# Substitutions in a minibinder against histidinol-phosphate aminotransferase

The target was histidinol-phosphate aminotransferase BQ2027_MB2256C from Mycobacterium bovis.

Target sequence: MLWILGPHTGPLLFDAVASLDTSPLAAARYHGDQDVAPGVLDFAVNVRHDRPPEWLVRQLAALLPELARYPSTDDVHRAQDAVAERHGRTRDEVLPLVGAAEGFALLHNLSPVRAAIVVPAFTEPAIALSAAGITAHHVVLKPPFVLDTAHVPDDADLVVVGNPTNPTSVLHLREQLLELRRPGRILVVDEAFADWVPGEPQSLADDSLPDVLVLRSLTKTWSLAGLRVGYALGSPDVLARLTVQRAHWPLGTLQLTAIAACCAPRAVAAAAADAVRLTALRAEMVAGLRSVGAEVVDGAAPFVLFNIADADGLRNYLQSKGIAVRRGDTFVGLDARYLRAAVRPEWPVLVAAIAEWAKRGGRR

Starting binder sequence: SEEEKKEAREFIKGIVRRIIEEMVALLQNEEIEEGDFKESKEYIQRHNDAVMYEAQSVHGMTYEEQAQIYKEVVEELKQ

The predicted pose of the binder on its target:
């Protein structure tokens, strides 16, 4: 971690905070002069926090003795009711999932004749359909990657759109998503990052529509990747079709409890407050990236897609400095000029590394 | 250019203001649990350190210039 070996600035922050009229307890709680521990600085992974909040860890830990029993019907209902309350839906419109990835794995049960996926996008929907023998048609968006409903085939009976989109971060207008609805079509909206947008103004999660399936993830927001938790919102008919051959007890007790806990009003409010803080951090990161010559895609997700000349050369330089970014060319519709970087507090270090690379003869 | 330096300073100052506000709010939060407090404090400290690293390495700001930004923000927040 060679970029942190310069002079420490911790005293400046501590002195500033101490000089403000804060309580004596607040001043005593500050421990201002610790060095940042070195390690790989990973912008390739989209995480909000390094660990689940302590209240959630304790709640899950308290349930470890209950693992001797199968989850009850009441456990399932509590998870469904918490999700339903969060979104103004009914219990029978909620399907707890073994991560949002299971939602994609179940789509083949809708028996699509022609599936379409709007790309660039998260790769899992296409992979899951392909594993079931269904080759999806790709609706390829061009920069600035705004949805163009005219290019979705009229005969597609399944359409998958990410909103906000991974990797582009684009937040599509809900009105444009609703234009995709057709008789005989199911619209699937991957909303894995929707709760990172303050107020969720473009979400379809609250809309009880017979032909719309919304997928939500709890793993990024709550640092629960290892627990595999998410849910789907849809009409009871669509959810019944999704689950025709699903295993009994598909989720464990800890998963169901985590879904209920993360959808409780206090948890939802905490995530919303974090989304506001993240939005400010994102705006600053975008400005920083633009200041060093990156072309940044406009968006709202907790990551930034940008392009720069010789992006492979930049990524290799960043790797030599212990900085990881996601290459864009593994996504359909992106080429080697694109990089994706998670919104992180350390984004100034990324910007500084890009500036140094450019001075050494790199390209923008 | 001097215009670029002025713009960079105002950008850094805006970020420093948010960092100070977030740390004050965290220190005043009496309901937060100790592990979550430590994680949030470290998050803000890493952000602060990274911003000042950029200020020095990209914009050539001395420690004294950095200190002046903090002083200005504190004076503004006291109003």
């Amino acid at each position: 971690m060679l970029w942190i070996l310069g002079p420490h600035t911790g005293p400046l922050l501590f002195d500033a905070v101490a000089s403000l009229d804060t309580s004596p307890l607040a001043a005593a709680r500050y421990h201002g002069d610790q060095d940042v521990a070195p390690g790989v600085l990973d912008f390739a992974v989209n995480v909000r926090h390094d660990r689940p909040p302590e209240w959630l860890v304790r709640q899950l830990a308290a349930l470890l003795p209950e693992l001797a029993r199968y989850p009850s019907t009441d456990d399932v209902h509590r998870a469904q009711d918490a999700v339903a309350e969060r979104h103004g839906r009914t219990r029978d419109e909620v399907l707890p999932l073994v991560g949002a990835a299971e939602g994609f794995a179940l789509l083949h049960n809708l028996s699509p004749v022609r599936a379409a996926i709007v790309v660039p996008a998260f790769t899992e929907p296409a992979i899951a359909l392909s594993a079931a023998g269904i080759t999806a048609h790709h609706v390829v968006l061009k920069p600035p990657f705004v949805l163009d409903t005219a290019h979705v085939p009229d005969d597609a009976d399944l359409v998958v759109v990410g909103n906000p989109t991974n990797p582009t971060s684009v937040l599509h207008l809900r009105e444009q998503l609703l234009e995709l609805r057709r008789p005989g079509r199911i619209l699937v909206v991957d909303e894995a990052f929707a709760d990172w947008v303050p107020g969720e103004p473009q979400s379809l999660a609250d809309d009880s529509l017979p032909d719309v399936l919304v997928l939500r993830s709890l793993t990024k927001t709550w640092s629960l990747a290892g627990l595999r938790v998410g849910y789907a919102l849809g009409s009871p008919d669509v959810l019944a079709r999704l689950t025709v051959q699903r295993a009994h007890w598909p989720l464990g007790t800890l998963q169901l409890t985590a879904i209920a806990a993360c959808c409780a009003p206090r948890a939802v409010a905490a995530a919303a407050a974090d989304a506001v803080r993240l939005t400010a951090l994102r705006a600053e990161m975008v400005a920083g990236l633009r200041s060093v010559g990156a072309e940044v895609v406009d968006g709202a997700a907790p990551f930034v897609l940008f392009n720069i000349a010789d992006a492979d050369g930049l990524r290799n330089y960043l790797q030599s400095k212990g900085i990881a970014v996601r290459r864009g060319d593994t996504f359909v519709g992106l080429d080697a000029r694109y990089l994706r970087a998670a919104v992180r507090p350390e984004w100034p270090v990324l910007v500084a590394a890009i500036a140094e690379w450019a001075k050494r003869g790199g390209r923008r | 250019s001097e215009e670029e330096k002025k713009e960079a300073r105002e950008f850094i100052k805006g970020i420093v203001r948010r960092i100070i506000e977030e740390m004050v709010a965290l220190l005043q939060n009496e309901e937060i649990e100790e592990g979550d407090f430590k994680e949030s404090k470290e998050y803000i400290q890493r952000h602060n350190d990274a911003v000042m690293y950029e200020a020095q390495s990209v914009h050539g700001m001395t420690y004294e210039e950095q200190a002046q930004i903090y002083k200005e923000v504190v004076e503004e927040l006291k109003q």

All structures and outcomes described here were computed, and none was measured.

## 1. I15Q+N29E+D36V

The I15Q+N29E+D36V mutant was a poorer predicted binder than the starting design, which remained the template. In the template, binder Ile15 in helix 1 lay against target Glu284 and Trp347, and the backbone of binder Asn29, in the following loop, hydrogen-bonded to target Arg29. Binder Asp36 in helix 2 touched target Pro53 and Glu54 and hydrogen-bonded to the latter's backbone.

The mutant could not be placed reliably on the target. Glutamine is more polar than isoleucine, and a valine side chain cannot hydrogen-bond, so either change may have contributed.

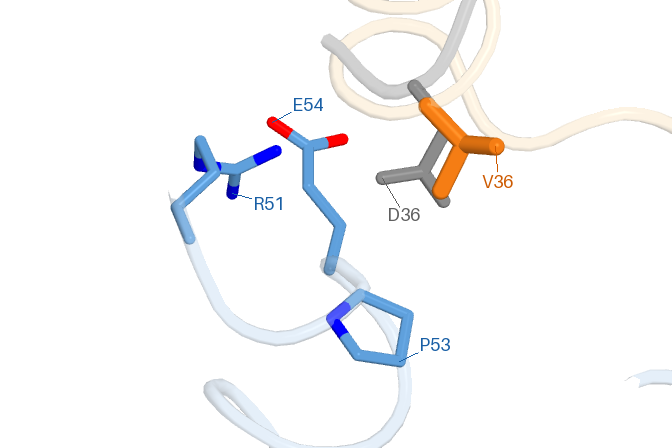
D36V laid onto the template's pose near target Arg51, Pro53 and Glu54, with the old side chain gray, the new one orange and target residues blue. In every panel, a dashed line is a polar contact in that particular model; only those that persist from model to model count as bonds in the text.

## 2. Y43E+N48H

Y43E+N48H gave a better predicted binder and became the template. Both positions lay in binder helix 2. Tyr43 had rested against target Pro345; Glu43 kept that contact and added salt bridges to target Arg48 and Arg277. Binder His48 retained the contact of Asn48 with target Leu13 and also reached target Thr9. An acid facing arginines and a larger side chain against the target helix were both plausible gains, although their effects were not separated.

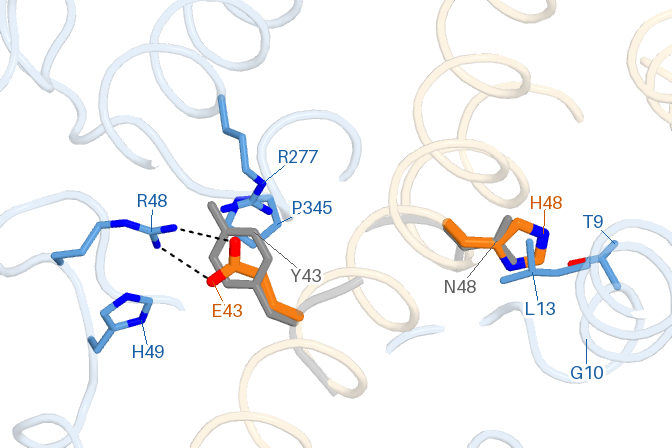
Y43E and N48H with target Thr9, Leu13, Arg48, Arg277 and Pro345.

## 3. E39F+E43S

With E39F+E43S, the design became a far poorer predicted binder, and the template was kept. In helix 2, binder Glu39 had hydrogen-bonded to target His49 and paired with target Arg51, while binder Glu43 had paired with target Arg48 and Arg277. No dependable pose emerged for the mutant. Neither new side chain could form a salt bridge, suggesting that this basic patch had lost too many polar partners at once.

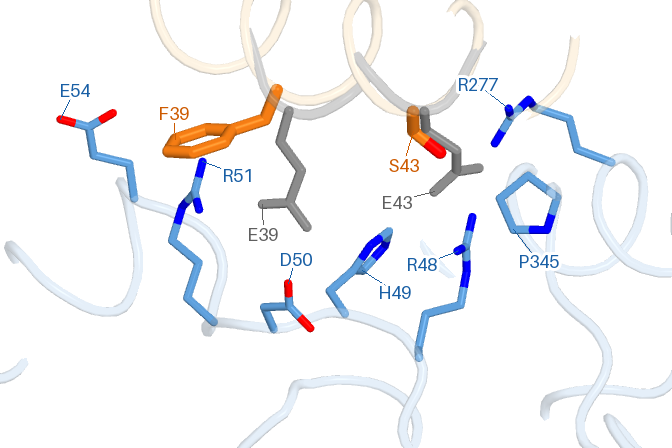
E39F and E43S laid onto the template's pose near target Arg48, His49, Arg51 and Arg277.

## 4. E39Y+S40Y+Y70T

The E39Y+S40Y+Y70T mutant was a better predicted binder, and all three substitutions were carried forward. In helix 2, binder Tyr39 traded the salt bridge to target Arg51 for packing against it, kept a hydrogen bond to target His49 and added one to the backbone of target Asp50. Binder Tyr40 also leaned on target His49, whereas Ser40 had had no stable partner. In helix 3, binder Tyr70 had contacted target Leu12 and Leu13, but Thr70 only grazed target Leu12 and Ala16.

The gains around target His49 may have outweighed that lost packing. An acid was evidently dispensable at binder position 39, where tyrosine, unlike phenylalanine, offered a hydroxyl for hydrogen bonding.

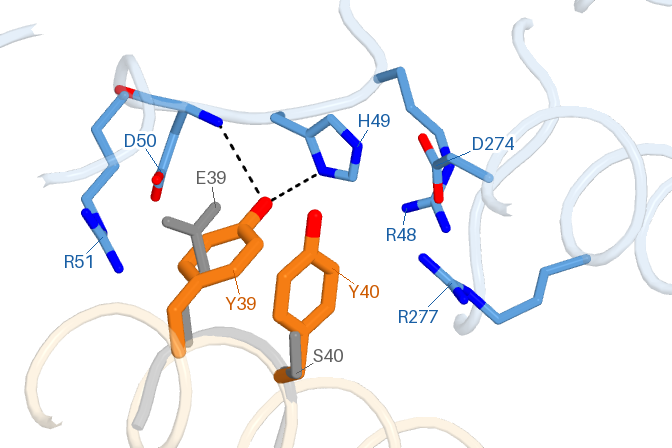
E39Y and S40Y with target His49, Asp50 and Arg51.

## 5. E54M

E54M alone produced a better predicted binder, which replaced the template. Binder Glu54 in helix 2 had lain against target Trp347 and Pro348 without a salt bridge. Met54 preserved both contacts and extended to target Val351. A flexible, uncharged side chain probably suited this hydrophobic surface better than a carboxylate, which is costly to withdraw from water.

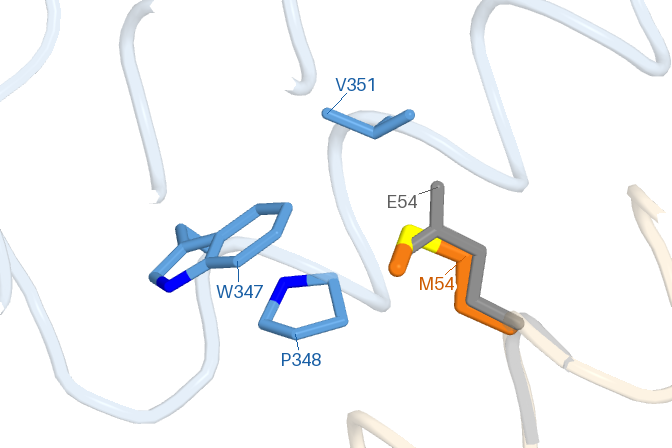
E54M with target Trp347, Pro348 and Val351.

## 6. Y40R

Predicted binding was essentially unchanged by Y40R, which was not retained. In helix 2, binder Tyr40 had touched target His49; Arg40 instead lay along target Arg277, bringing like charges together. Binder Tyr39 lost its hydrogen bond to target His49, while binder Glu22 gained contact with target Arg277. The new packing may have offset the losses and the repulsion.

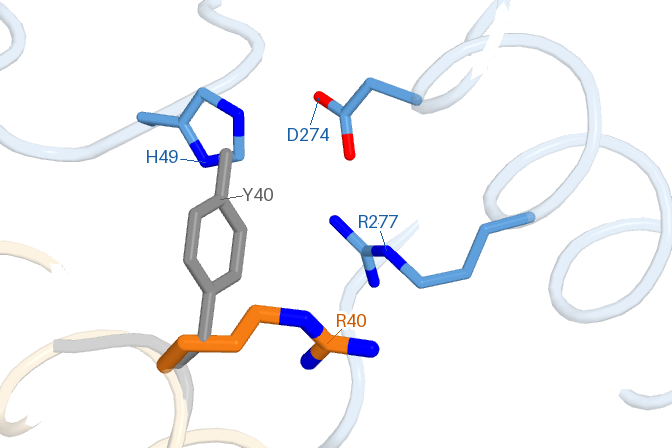
Y40R with target His49, Asp274 and Arg277.

## 7. I15E+G35Q+E43P

A far poorer predicted binder resulted from I15E+G35Q+E43P, leaving the template in place. Binder Pro43 touched target His49 but lacked the salt bridges of Glu43 to target Arg48 and Arg277. Binder Glu15 met target Pro348 instead of Glu284 and Trp347, and nearby binder Phe11 lost contact with target Glu284, Ala287 and Gly288. Early in helix 2, binder Gln35 hydrogen-bonded to target Arg58, replacing the backbone bond from Gly35 to target Glu54.

Likely liabilities included the lost salt bridges, a proline within helix 2 and an acid introduced near target Glu284, but none was tested alone.

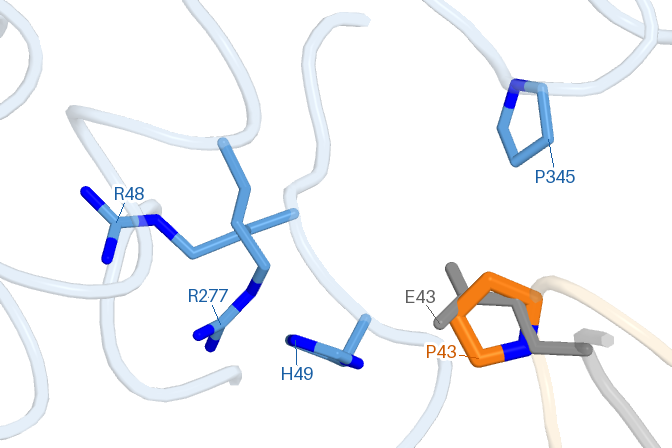
E43P with target Arg48, His49, Arg277 and Pro345.

## 8. L27F

As a predicted binder, the L27F mutant was comparable to the template and was not adopted. Binder Leu27, late in helix 1, had contacted target Ala26 and Tyr30, with a backbone hydrogen bond to target Arg29. Phe27 kept these and added packing against target Phe14, Val17 and Arg29. However, binder Met23 and Lys41 lost their contacts with target Tyr30, so the larger ring appeared to redistribute packing without a net benefit.

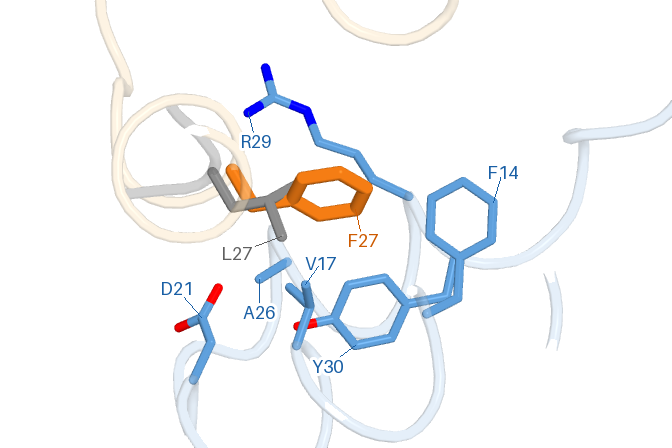
L27F with target Phe14, Val17, Ala26, Arg29 and Tyr30.

## 9. H48N+Y53F

H48N+Y53F yielded a far poorer predicted binder and was discarded. In helix 2, binder His48 had rested on target Thr9 and Leu13, and binder Tyr53 on target Ile4, Leu5 and Ala352. The mutant adopted a different pose, in which binder Asn48 had no lasting contact and binder Phe53 only brushed target Gly39. Asparagine at position 48 had been compatible with the starting pose, which cast some suspicion on the lost tyrosine hydroxyl, but the contacts did not explain the rearrangement.

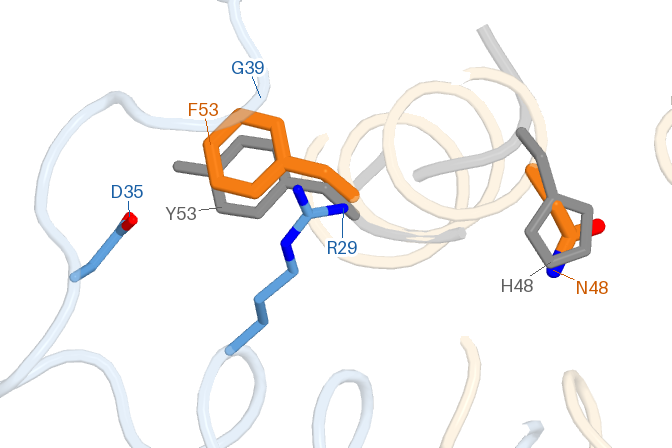
H48N and Y53F, with the template laid onto the mutant's pose, near target Arg29, Asp35 and Gly39.

## 10. E22N+L27V

E22N+L27V made little difference to predicted binding, and the template stood. Binder position 22 in helix 1 only skimmed target Arg277 as either glutamate or asparagine. Binder Val27 kept target Ala26 and gained target Thr22, but lost the Leu27 contact with target Tyr30 and the backbone bond to target Arg29. Together with L27F, this suggested that position 27 tolerated hydrophobic side chains of several sizes.

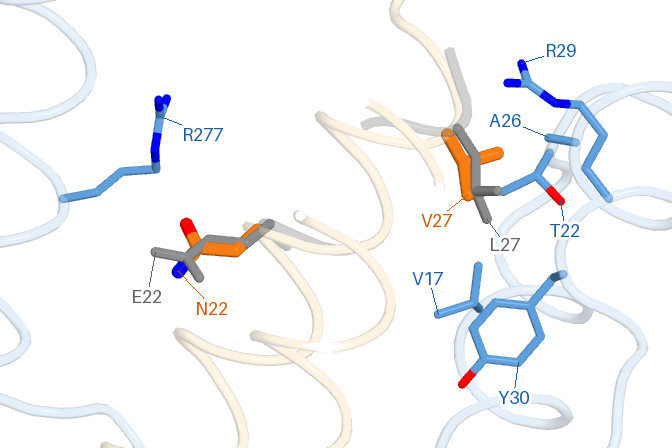
E22N and L27V with target Thr22, Ala26, Arg29, Tyr30 and Arg277.

## 11. R18F+V24L+Y40Q

The R18F+V24L+Y40Q mutant was a poorer predicted binder and was not carried forward. In helix 1, binder Phe18 lay against target Ala280 and Glu284 but could not replace the salt bridge from Arg18 to that glutamate. Binder Leu24 contacted target Val17 and Leu20, whereas Val24 had scarcely reached the latter. In helix 2, binder Gln40 lost the packing of Tyr40 on target His49, and binder Tyr39 lost its hydrogen bond to the same histidine. These losses may have outweighed the added packing, though no single substitution could be blamed.

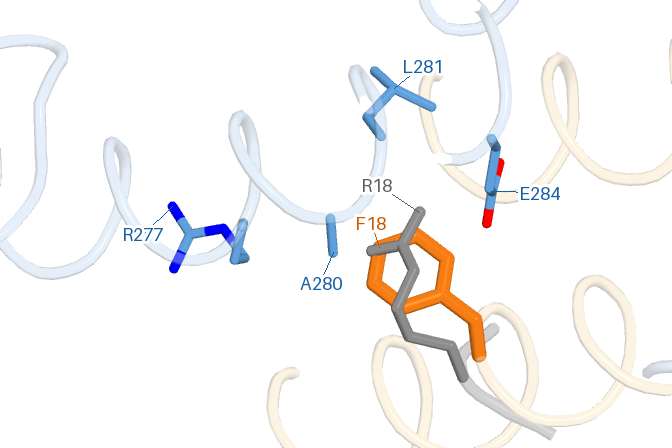
R18F with target Arg277, Ala280, Leu281 and Glu284.

## 12. M52Q

M52Q gave a roughly equivalent predicted binder, so the template did not change. Methionine and glutamine at this helix 2 position both lay against target Thr9, whose partly polar side chain presumably accommodated either. Elsewhere, binder Asp36 gained a salt bridge to target Arg51, and binder Val51 lost contact with target Pro348.

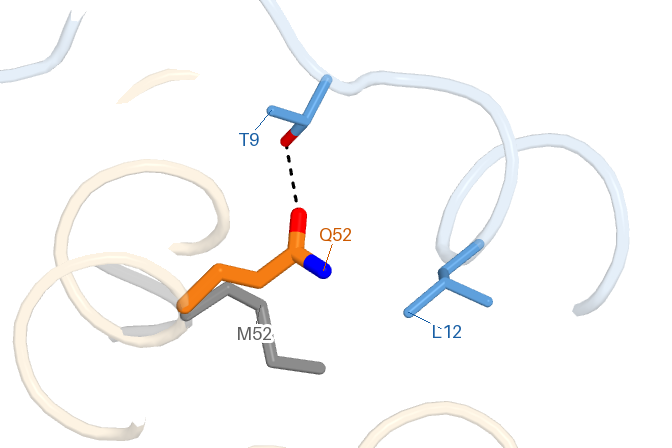
M52Q with target Thr9 and Leu12.

## 13. E33N+V74L

After E33N+V74L, predicted binding stayed about level, and the template was retained. Binder Glu33, in the loop before helix 2, had paired with target Arg58 while lying close to the like-charged target Glu54. Asn33 simply touched that glutamate, so the loss of an attraction and a repulsion may have cancelled out. In helix 3, binder Leu74 kept the Val74 contact with target Leu20 but not that with target Ala16.

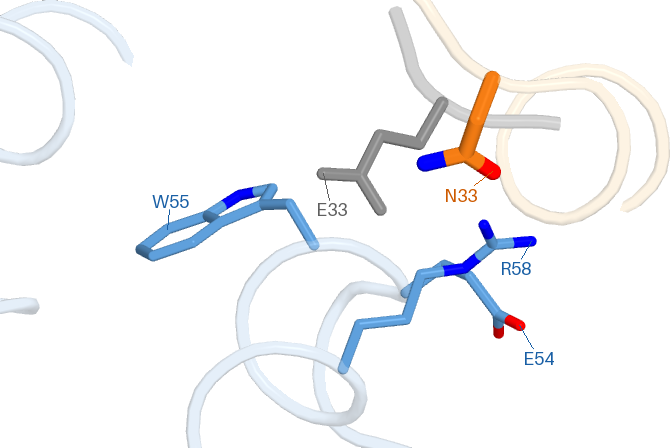
E33N with target Glu54, Trp55 and Arg58.

## Final design and target preferences

The best design was mutant 5, which carried E39Y+S40Y+Y43E+N48H+E54M+Y70T and was a far better predicted binder than the starting design. Its interface was modelled with confidence.

Final binder sequence: SEEEKKEAREFIKGIVRRIIEEMVALLQNEEIEEGDFKYYKEEIQRHHDAVMYMAQSVHGMTYEEQAQITKEVVEELKQ

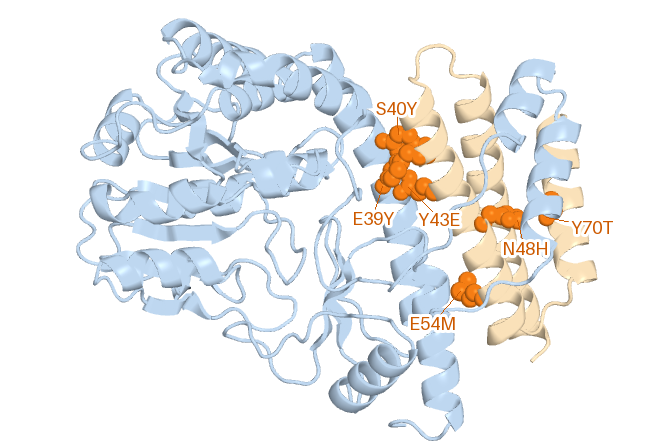
The final complex, with the target pale blue, the binder pale orange and side chains that differ from the start as orange spheres.

The predictions favored a binder helix 2 that matched the changing chemistry along the target. This meant a hydrogen-bonding aromatic at position 39 beside target His49 to Arg51, an acid at 43 facing target Arg48 and Arg277, histidine at 48 against target Thr9 and Leu13, and tyrosine at 53 against target Ile4, Leu5 and Ala352. Methionine at 54, on the hydrophobic patch around target Trp347, was the only gain traced to a single substitution.

In binder helix 1, the favored designs kept hydrophobic Phe11 and Ile15 against target Trp347, and Arg18 paired with target Glu284. Binder positions 22, 27, 33, 52 and 74 tolerated the substitutions tried, and position 40 accepted arginine in place of tyrosine. The predictions disfavored combinations that made binder position 15 polar, removed the charge at 18 or 43, put proline within helix 2, or replaced His48 and Tyr53 together.